The target was the UPF0250 protein E2O54_03995 from a Gammaproteobacteria bacterium.

Target sequence: MSDQQSPRIEFPCDYPIKIVGENRADFITKVVEVTRRHAPEVTLAQVRVRNSREGNYASVTITIRATGEAQLKRLHADLQTYAAVRLVL

Starting minibinder sequence: GLQEIILRFYFLDEDNDVFDIEEVPVKVKVKKGEKPSEEILKKEGKKALKEIKKKKKIKLPKSKIIVQFYSVNKDGKEKKIYQFEFFQ

Structure prediction before any mutation:
Amino acid sequence: MSDQQSPRIEFPCDYPIKIVGENRADFITKVVEVTRRHAPEVTLAQVRVRNSREGNYASVTITIRATGEAQLKRLHADLQTYAAVRLVL
Amino acid sequence: GLQEIILRFYFLDEDNDVFDIEEVPVKVKVKKGEKPSEEILKKEGKKALKEIKKKKKIKLPKSKIIVQFYSVNKDGKEKKIYQFEFFQ
């Protein structure tokens, strides 16, 4: 735990949640689907994707309108239940 | 006995975007039925990072690094057992 605690996040805010996982055909669609369960406003316009240099992993950034810490905690936990997800920031 | 552990390194830029991922398998001595200590895992993580930097031969930016540790059972199934982060 080397991350310094920031001041508390003020809600609502635009929050760029970052998901890294296996570069599978359905990965982006699935992470967007899961994210929409918690942030229904999300469309593909809020999604950015970058593949790793070797192409084995995808890094997805989805910017959501975050309404509270409980929402973020639930979304983080839900994303982690998908087997292809390796890291959620 | 020896426990197979896979280390997964995630290199993050200033925007918390992952720009590189490296995997390093290691074997760690453990007593039967026990998990490796966090101290041992941190030492293995720092050791593996030094080797990654040597192999890449490119200058990595100053970044946060997250390392995840996965135990691997005889069937090849992975289970995350530890994670920590540090800066370089």
């Amino acid at each position: 735990m080397s991350d310094q605690q920031s001041p508390r996040i003020e809600f609502p805010c635009d929050y760029p949640i970052k998901i890294v996982g296996e570069n599978r055909a359905d990965f982006i669609t699935k992470v967007v689907e899961v994210t929409r369960r918690h942030a229904p406003e999300v469309t593909l316009a809020q999604v950015r994707v970058r593949n790793s240099r070797e192409g084995n992993y995808a890094s997805v950034t989805i910017t959501i309108r975050a309404t509270g810490e409980a929402q973020l905690k639930r979304l983080h936990a839900d994303l982690q239940t998908y087997a292809a997800v390796r890291l959620v920031l | 006995g020896l426990q197979e552990i896979i280390l997964r390194f995630y290199f993050l830029d200033e925007d918390n975007d992952v720009f590189d991922i490296e995997e390093v398998p290691v074997k760690v001595k453990v007593k039967k039925g026990e998990k490796p200590s966090e101290e041992i895992l941190k030492k293995e993580g720092k050791k593996a990072l030094k080797e990654i930097k040597k192999k890449k031969k490119i200058k990595l930016p100053k970044s946060k690094i997250i390392v995840q540790f996965y135990s691997v059972n005889k069937d090849g199934k992975e289970k995350k057992i530890y994670q920590f982060e540090f800066f370089q």

All structures and binding effects described here came from computation, not measurement.

## Variant 1

With R8F and Y10F, predicted affinity was essentially unaltered, and the starting design remained the current lead. On the binder's first strand, F8 replaced a positive charge near target R86 with a ring resting against Y57 and R86. Binder F10 kept the tyrosine's contacts with target V20, R86 and L87, suggesting that the hydroxyl was dispensable.

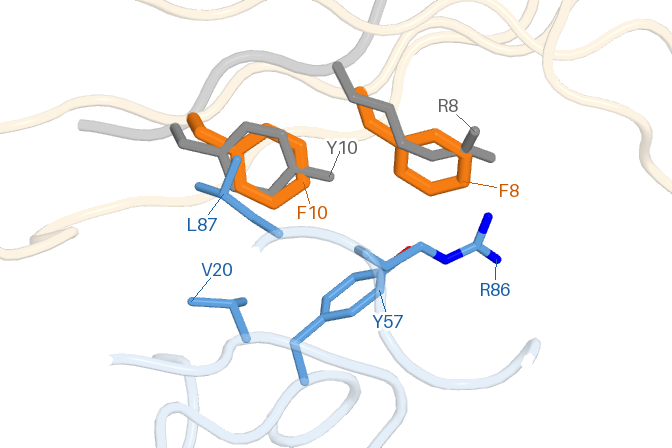
R8F and Y10F, with old side chains in gray, new ones in orange, and target V20, Y57, R86 and L87 in blue. Here and below, any dashes link polar atoms that lie close in one sampled model; a bond that most other predictions lack is treated as absent in the text.

## Variant 2

When Y10F and K64R were made, predicted binding was comparable to the current lead's. Phenylalanine again preserved the packing at binder position 10. On the third strand, K64 had no stable partner and arginine only grazed target L89, so the interface changed little.

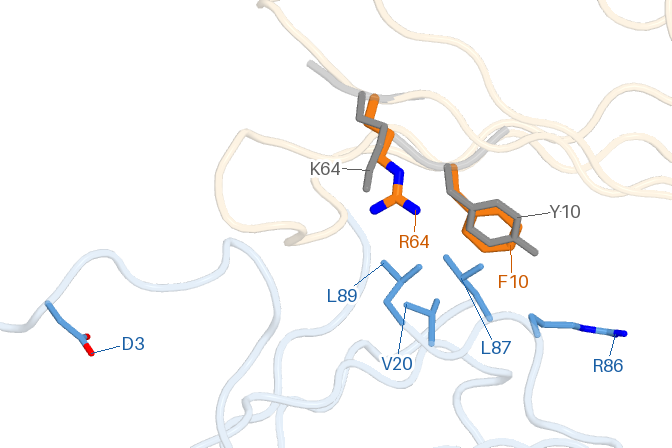
Y10F and K64R with target D3, V20, R86, L87 and L89.

## Variant 3

Y10D and D20N sent predicted binding down relative to the current lead. Binder Y10 had lain against target V20, R86 and L87, whereas binder D20 had only brushed R53. The variant could not be placed reliably, but putting a small charge where a ring had covered hydrophobic residues seemed the likelier cause.

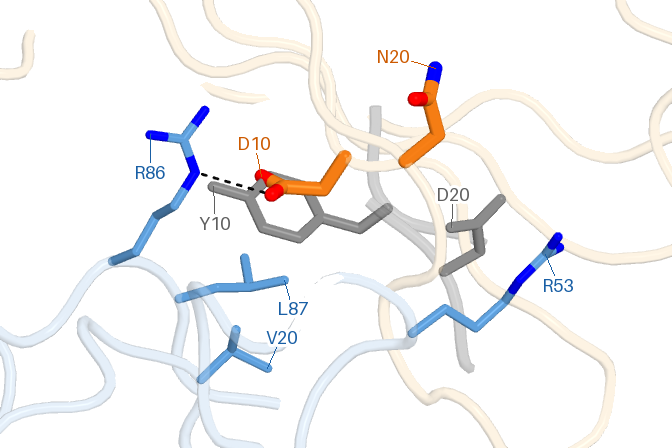
Y10D and D20N with target V20, R53, R86 and L87.

## Variant 4

With I21V and Q68E, predicted affinity rose, and this variant became the current lead. The smaller V21, on the binder's second strand, still met target Y57. On the third strand, E68 lost the glutamine's hydrogen bond to the target R86 backbone, keeping only light contact. Elsewhere, binder Y10, N16 and D17 gained packing against target Y57, L89 and R50, respectively. A closer overall fit may have helped, though neither mutation could be credited alone.

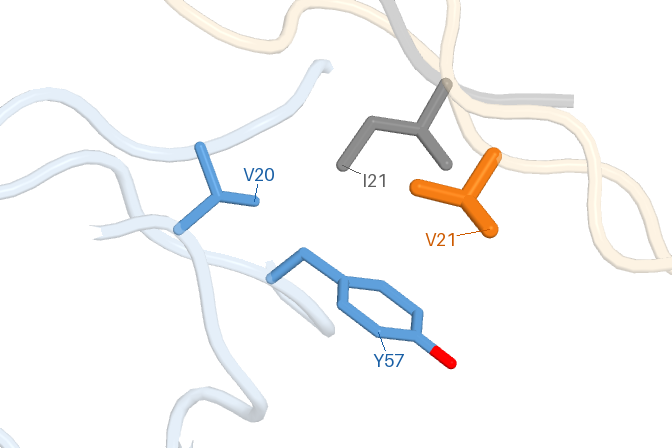
I21V with target V20 and Y57.

## Variant 5

F19D and E68L appeared beneficial to modelled binding, and both were carried forward. Binder L68 packed against target R86 and L87, which glutamate had hardly reached; leucine plausibly suited both the target's leucine and the arginine's aliphatic stem. Binder D19, on the second strand, retained the main-chain hydrogen bond with target R53. Binder K56 no longer sat near that like charge, and binder V18 gained contact with target S52.

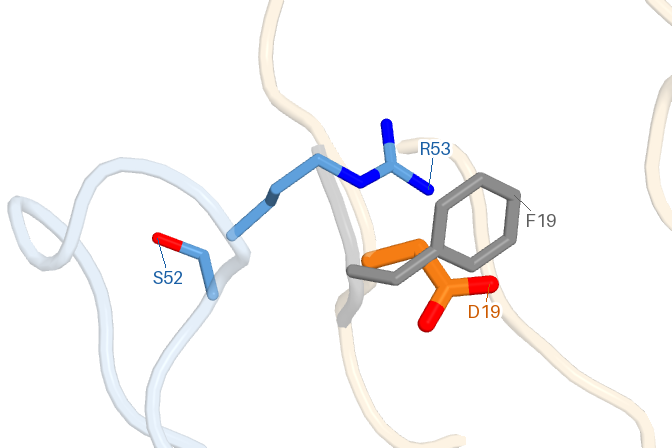
F19D with target S52 and R53.

## Variant 6

N16D and I66L compromised predicted affinity. Binder loop residue 16 still lay against target K18 and L89, and strand residue 66 against L87. However, binder L68 lost its packing on target R86, and binder Y70 its hydrogen bond to it. These indirect losses may have outweighed a new salt bridge from binder D17 to target R48.

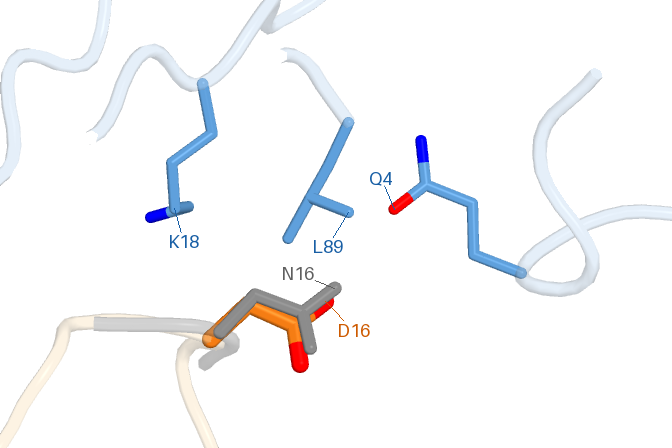
N16D with target Q4, K18 and L89.

## Variant 7

When Y10E and Y70H were made, binding was predicted to be far poorer, and no reliable arrangement of the complex emerged. Binder Y10 had covered target V20, Y57, R86 and L87, while Y70 had hydrogen-bonded to R86. As in variant 3, an acid at position 10 seemed ill suited to this largely nonpolar patch, although Y70H may have contributed.

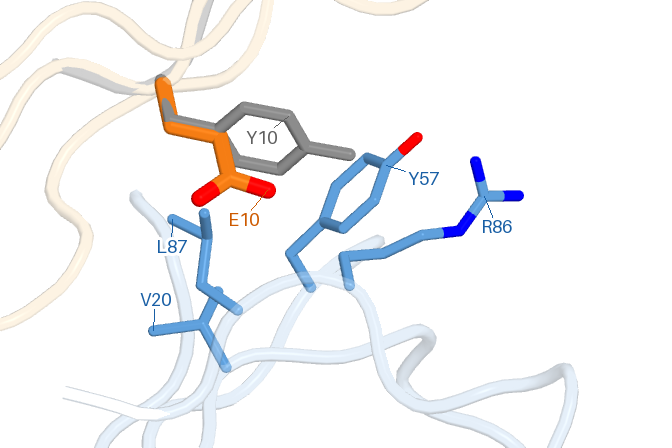
Y10E, laid onto the earlier design's pose, with target V20, Y57, R86 and L87.

## Variant 8

E78D and K80F took predicted binding far below the current lead's. Both residues, on the binder's fourth strand, had lightly touched target R86, and neither replacement held a contact. Binder L68 and Y70 also lost their packing and hydrogen bond with R86, so the damage may have come through neighboring side chains.

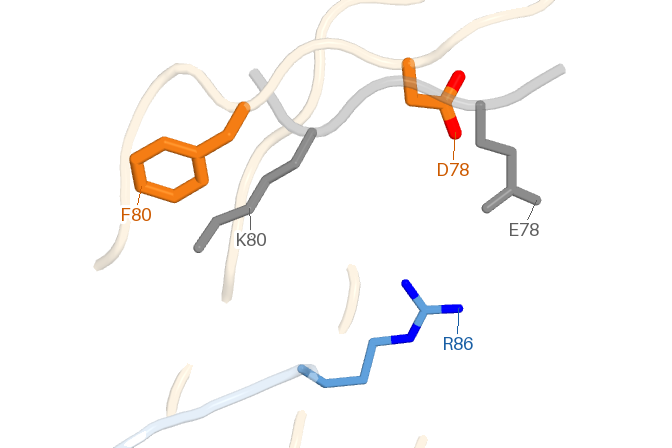
E78D and K80F with target R86.

## Variant 9

With N16Q and L68Y, predicted affinity fell steeply. The binder's longer Q16 only skimmed target K18 and L89, and Y68 kept target L87 but lost R86. Binder Y10, D17 and V18 also lost packing on target Y57, S59 and S52, respectively, suggesting that the added bulk disturbed the fit more widely.

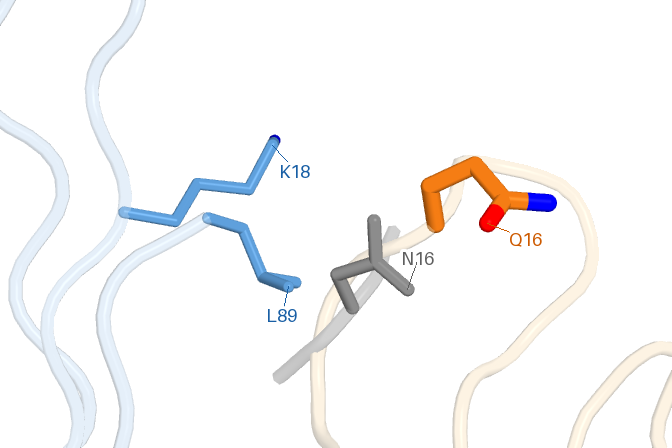
N16Q with target K18 and L89.

## Variant 10

Y10F and S63Y appeared beneficial to predicted binding, and both entered the current lead. Binder F10 preserved the tyrosine's packing on target V20, Y57, R86 and L87, while loop position 63 made no persistent contact before or after. The contacts did not explain the gain.

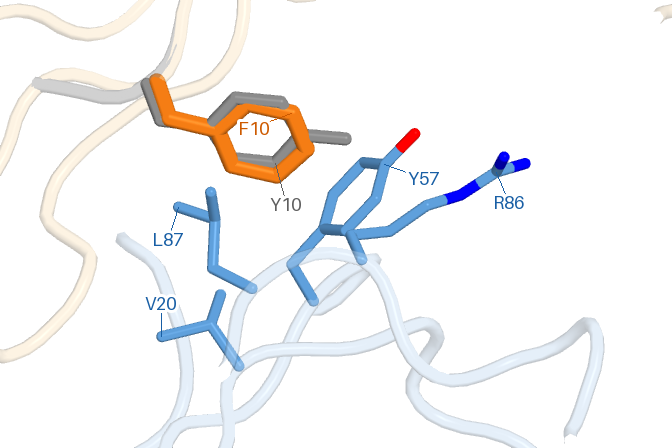
Y10F with target V20, Y57, R86 and L87.

## Variant 11

D17N left predicted affinity about unaltered and was not retained. This binder loop residue traded salt bridges with target K18 and R50 for a hydrogen bond to K18, while still lying against R50 and S59. Its size and hydrogen bonding thus seemed to matter more than its charge.

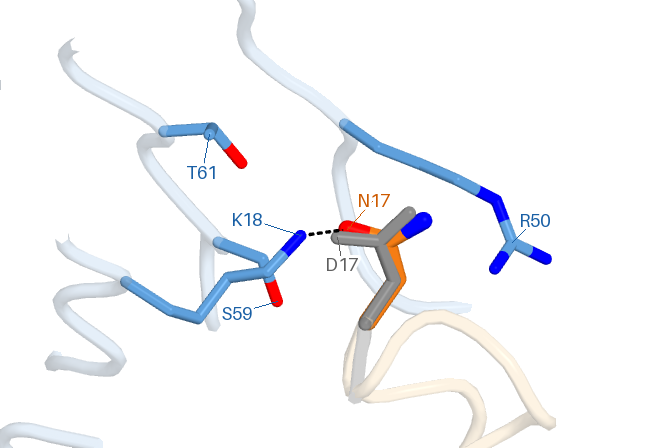
D17N with target K18, R50, S59 and T61.

## Variant 12

When D15E was made, expected binding was comparable, and the current lead stood. The binder loop kept its backbone hydrogen bond to target K18, and the longer acid reached target R48. Binder Y70 also gained packing on target R86. Exposed salt bridges often add little because water competes for both charges, which may have applied to the new one with R48.

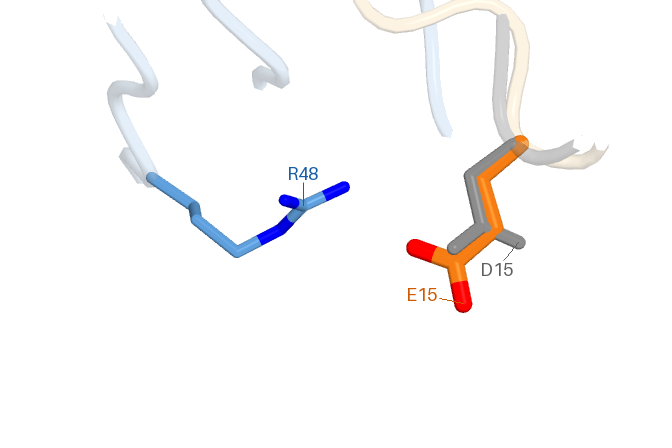
D15E with target R48.

## Variant 13

V21Y and L68W drove predicted binding sharply down from the current lead. Binder Y21 spread from target Y57 onto V20 and R86, while W68 kept L87 but exchanged R86 for L89. The binder shifted: new contacts formed, but its F10 left target Y57 and R86, and its D15 lost the bond to K18. The two large rings apparently could not be accommodated in the previous arrangement.

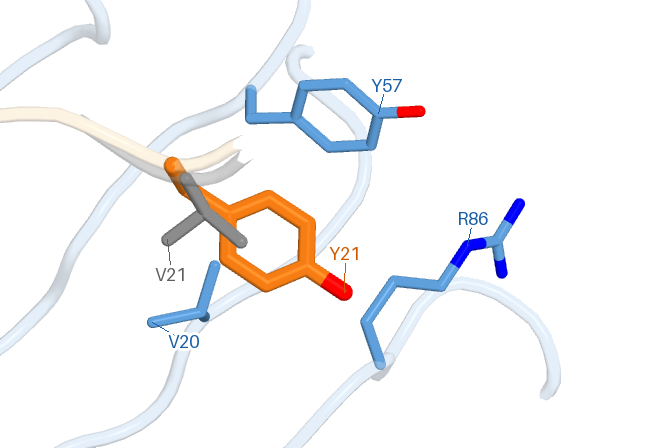
V21Y, with the old binder laid onto the new pose, beside target V20, Y57 and R86.

## Variant 14

With R8N and D19T, predicted affinity stayed about where it was, and neither was kept. Binder N8 replaced a like-charge approach to target R86 with a hydrogen bond, but, as in variant 1, removing that charge brought no evident benefit. Binder T19 retained the main-chain bond to target R53, an interaction that needs no particular side chain.

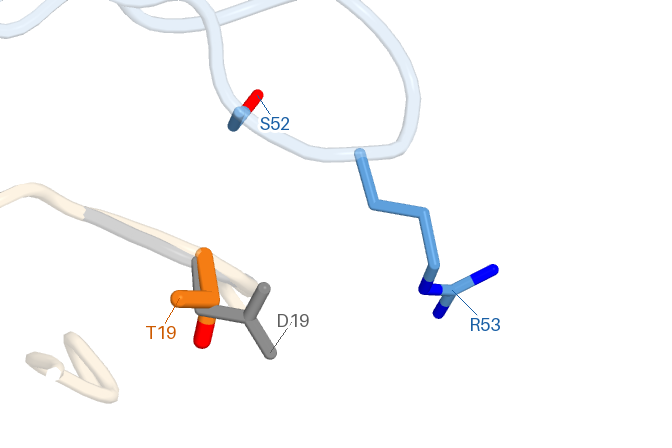
D19T with target S52 and R53.

## Variant 15

D19N and K80Y appeared inconsequential for predicted binding. Binder N19 kept the main-chain bond to target R53 and added a hydrogen bond to R50, while Y80 lost the lysine's faint contact with R86. A ring at binder position 80 was therefore tolerable here, which argued against blaming aromatic character alone in variant 8.

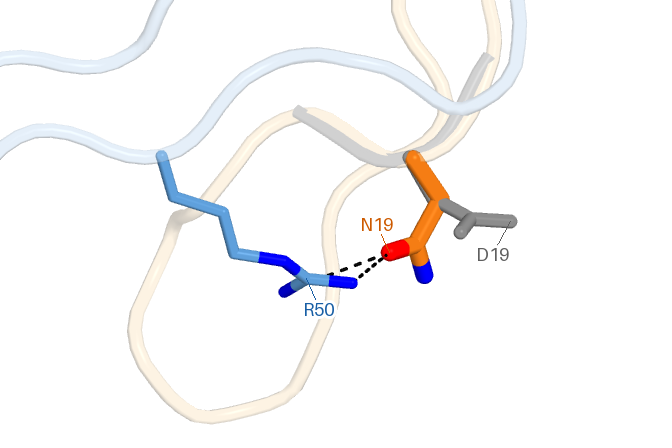
D19N with target R50.

## Variant 16

D17E and K80E severely compromised predicted affinity. Binder E17 retained the salt bridges with target K18 and R50, and position 80 still only grazed R86. Binder D20 came near target E54, a possible repulsion, but the contacts did not readily explain so large a loss.

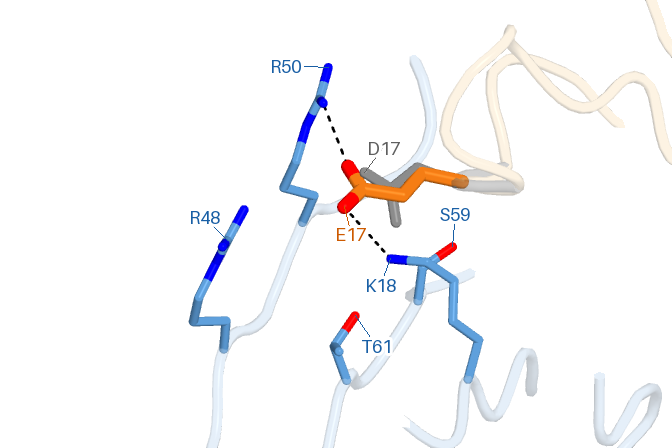
D17E with target K18, R48, R50, S59 and T61.

## Variant 17

When F87P was made, binding was predicted to be better, and this variant became the current lead. Neither residue at this loop position near the binder's C-terminus had lasting contact with the target. Yet binder D19 gained a salt bridge with target R53, and binder Y70 packed against R86. Proline restricts the backbone and may have helped indirectly by adjusting the binder's conformation.

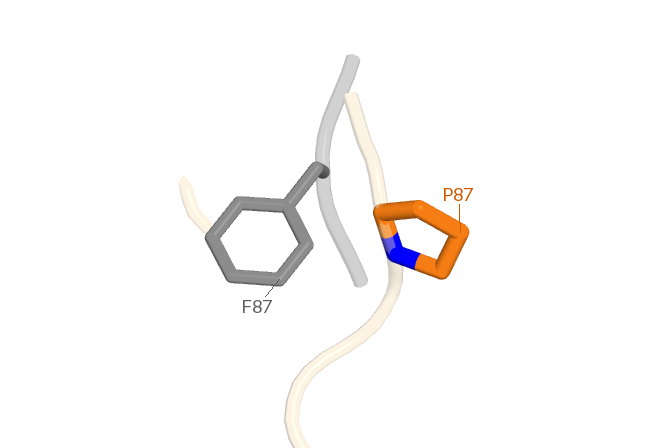
F87P, with no target residue close enough to be drawn.

## Variant 18

D15N left predicted binding level with the current lead. The binder's hydrogen bond to target K18 came from the backbone and survived. Together with D15E, this suggested that neither charge nor exact side-chain length was critical here.

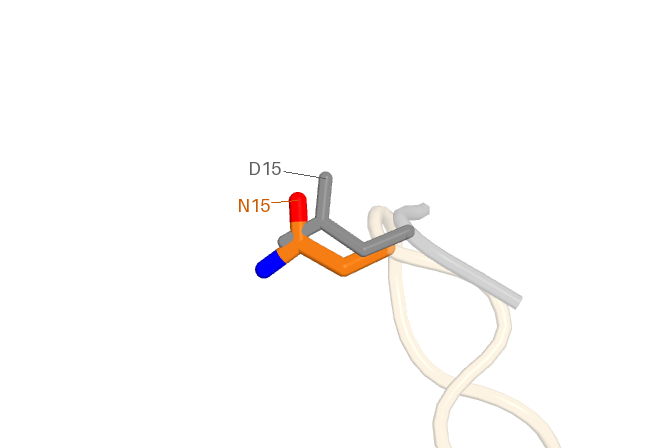
D15N, with no target residue near enough to be shown.

## Variant 19

With R8N and F10A, predicted affinity fell. Binder A10 scarcely reached target L87 and gave up V20, Y57 and R86, while N8 only brushed R86. Binder D13 lost its salt bridge to target R50, although binder K80 gained a hydrogen bond to the R86 backbone. Since R8N had been tolerated in variant 14, the missing ring was the likelier cause.

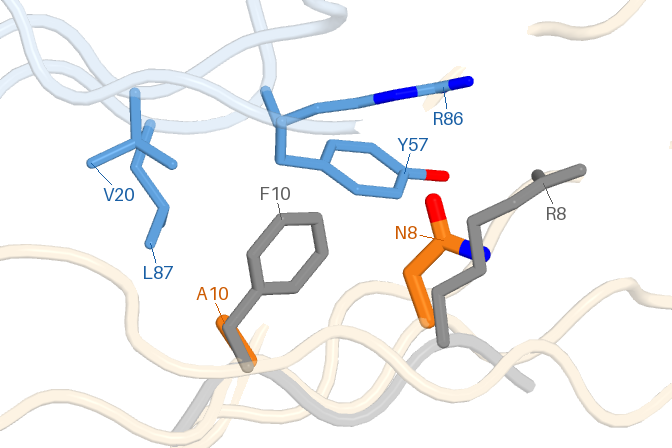
R8N and F10A with target V20, Y57, R86 and L87.

## The final design

Variant 17 was the best overall and was predicted to bind far better than the starting design. It carried Y10F, F19D, I21V, S63Y, Q68L and F87P.

Final sequence: GLQEIILRFFFLDEDNDVDDVEEVPVKVKVKKGEKPSEEILKKEGKKALKEIKKKKKIKLPKYKIIVLFYSVNKDGKEKKIYQFEFPQ

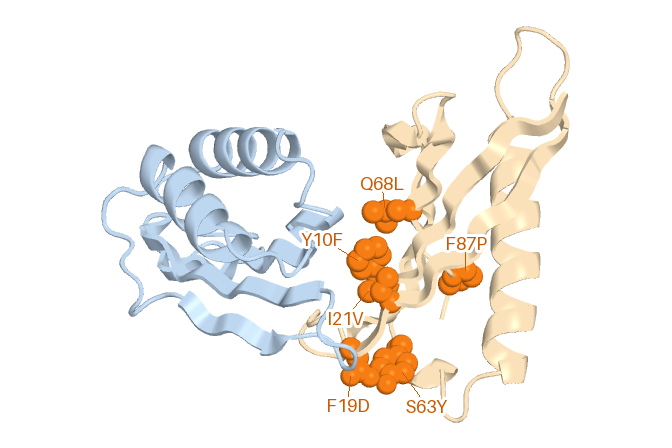
The final complex, with the target in pale blue, the binder in pale orange, and side chains that differ from the start as orange spheres.

The predictions favored a binder that covered target V20, Y57, R86 and L87 with closely fitted nonpolar side chains. Binder position 10 was central and did best with phenylalanine or tyrosine. Around it, the preferred binder residues were valine at 21 against target Y57, isoleucine at 66 against L87, leucine at 68 against R86 and L87, and tyrosine at 70, which both packed on and hydrogen-bonded to R86.

Beside this patch, the predictions favored a mostly polar binder segment facing the target's basic residues. In the final model, binder D13 paired with target R50, D17 with K18 and R48, and D19 with R53, to which binder Y63 also hydrogen-bonded. Binder N16 and V18 supplied packing, and the backbones of residues 15, 18 and 19 bonded to target K18, S59 and R53. Asparagine was tolerated at 15, 17 or 19, so none of those charges seemed individually essential. Away from the interface, proline was preferred to phenylalanine at binder position 87.

The predictions argued against acids or alanine at binder position 10, large rings at 68 and possibly 21, and changes that loosened the hold of L68 and Y70 on target R86. They also disfavored D17E with K80E, and both variants that replaced N16. Because these warnings came from paired mutations, they were firmest where several variants agreed: keep the ring at 10 and a medium-sized aliphatic side chain at 68.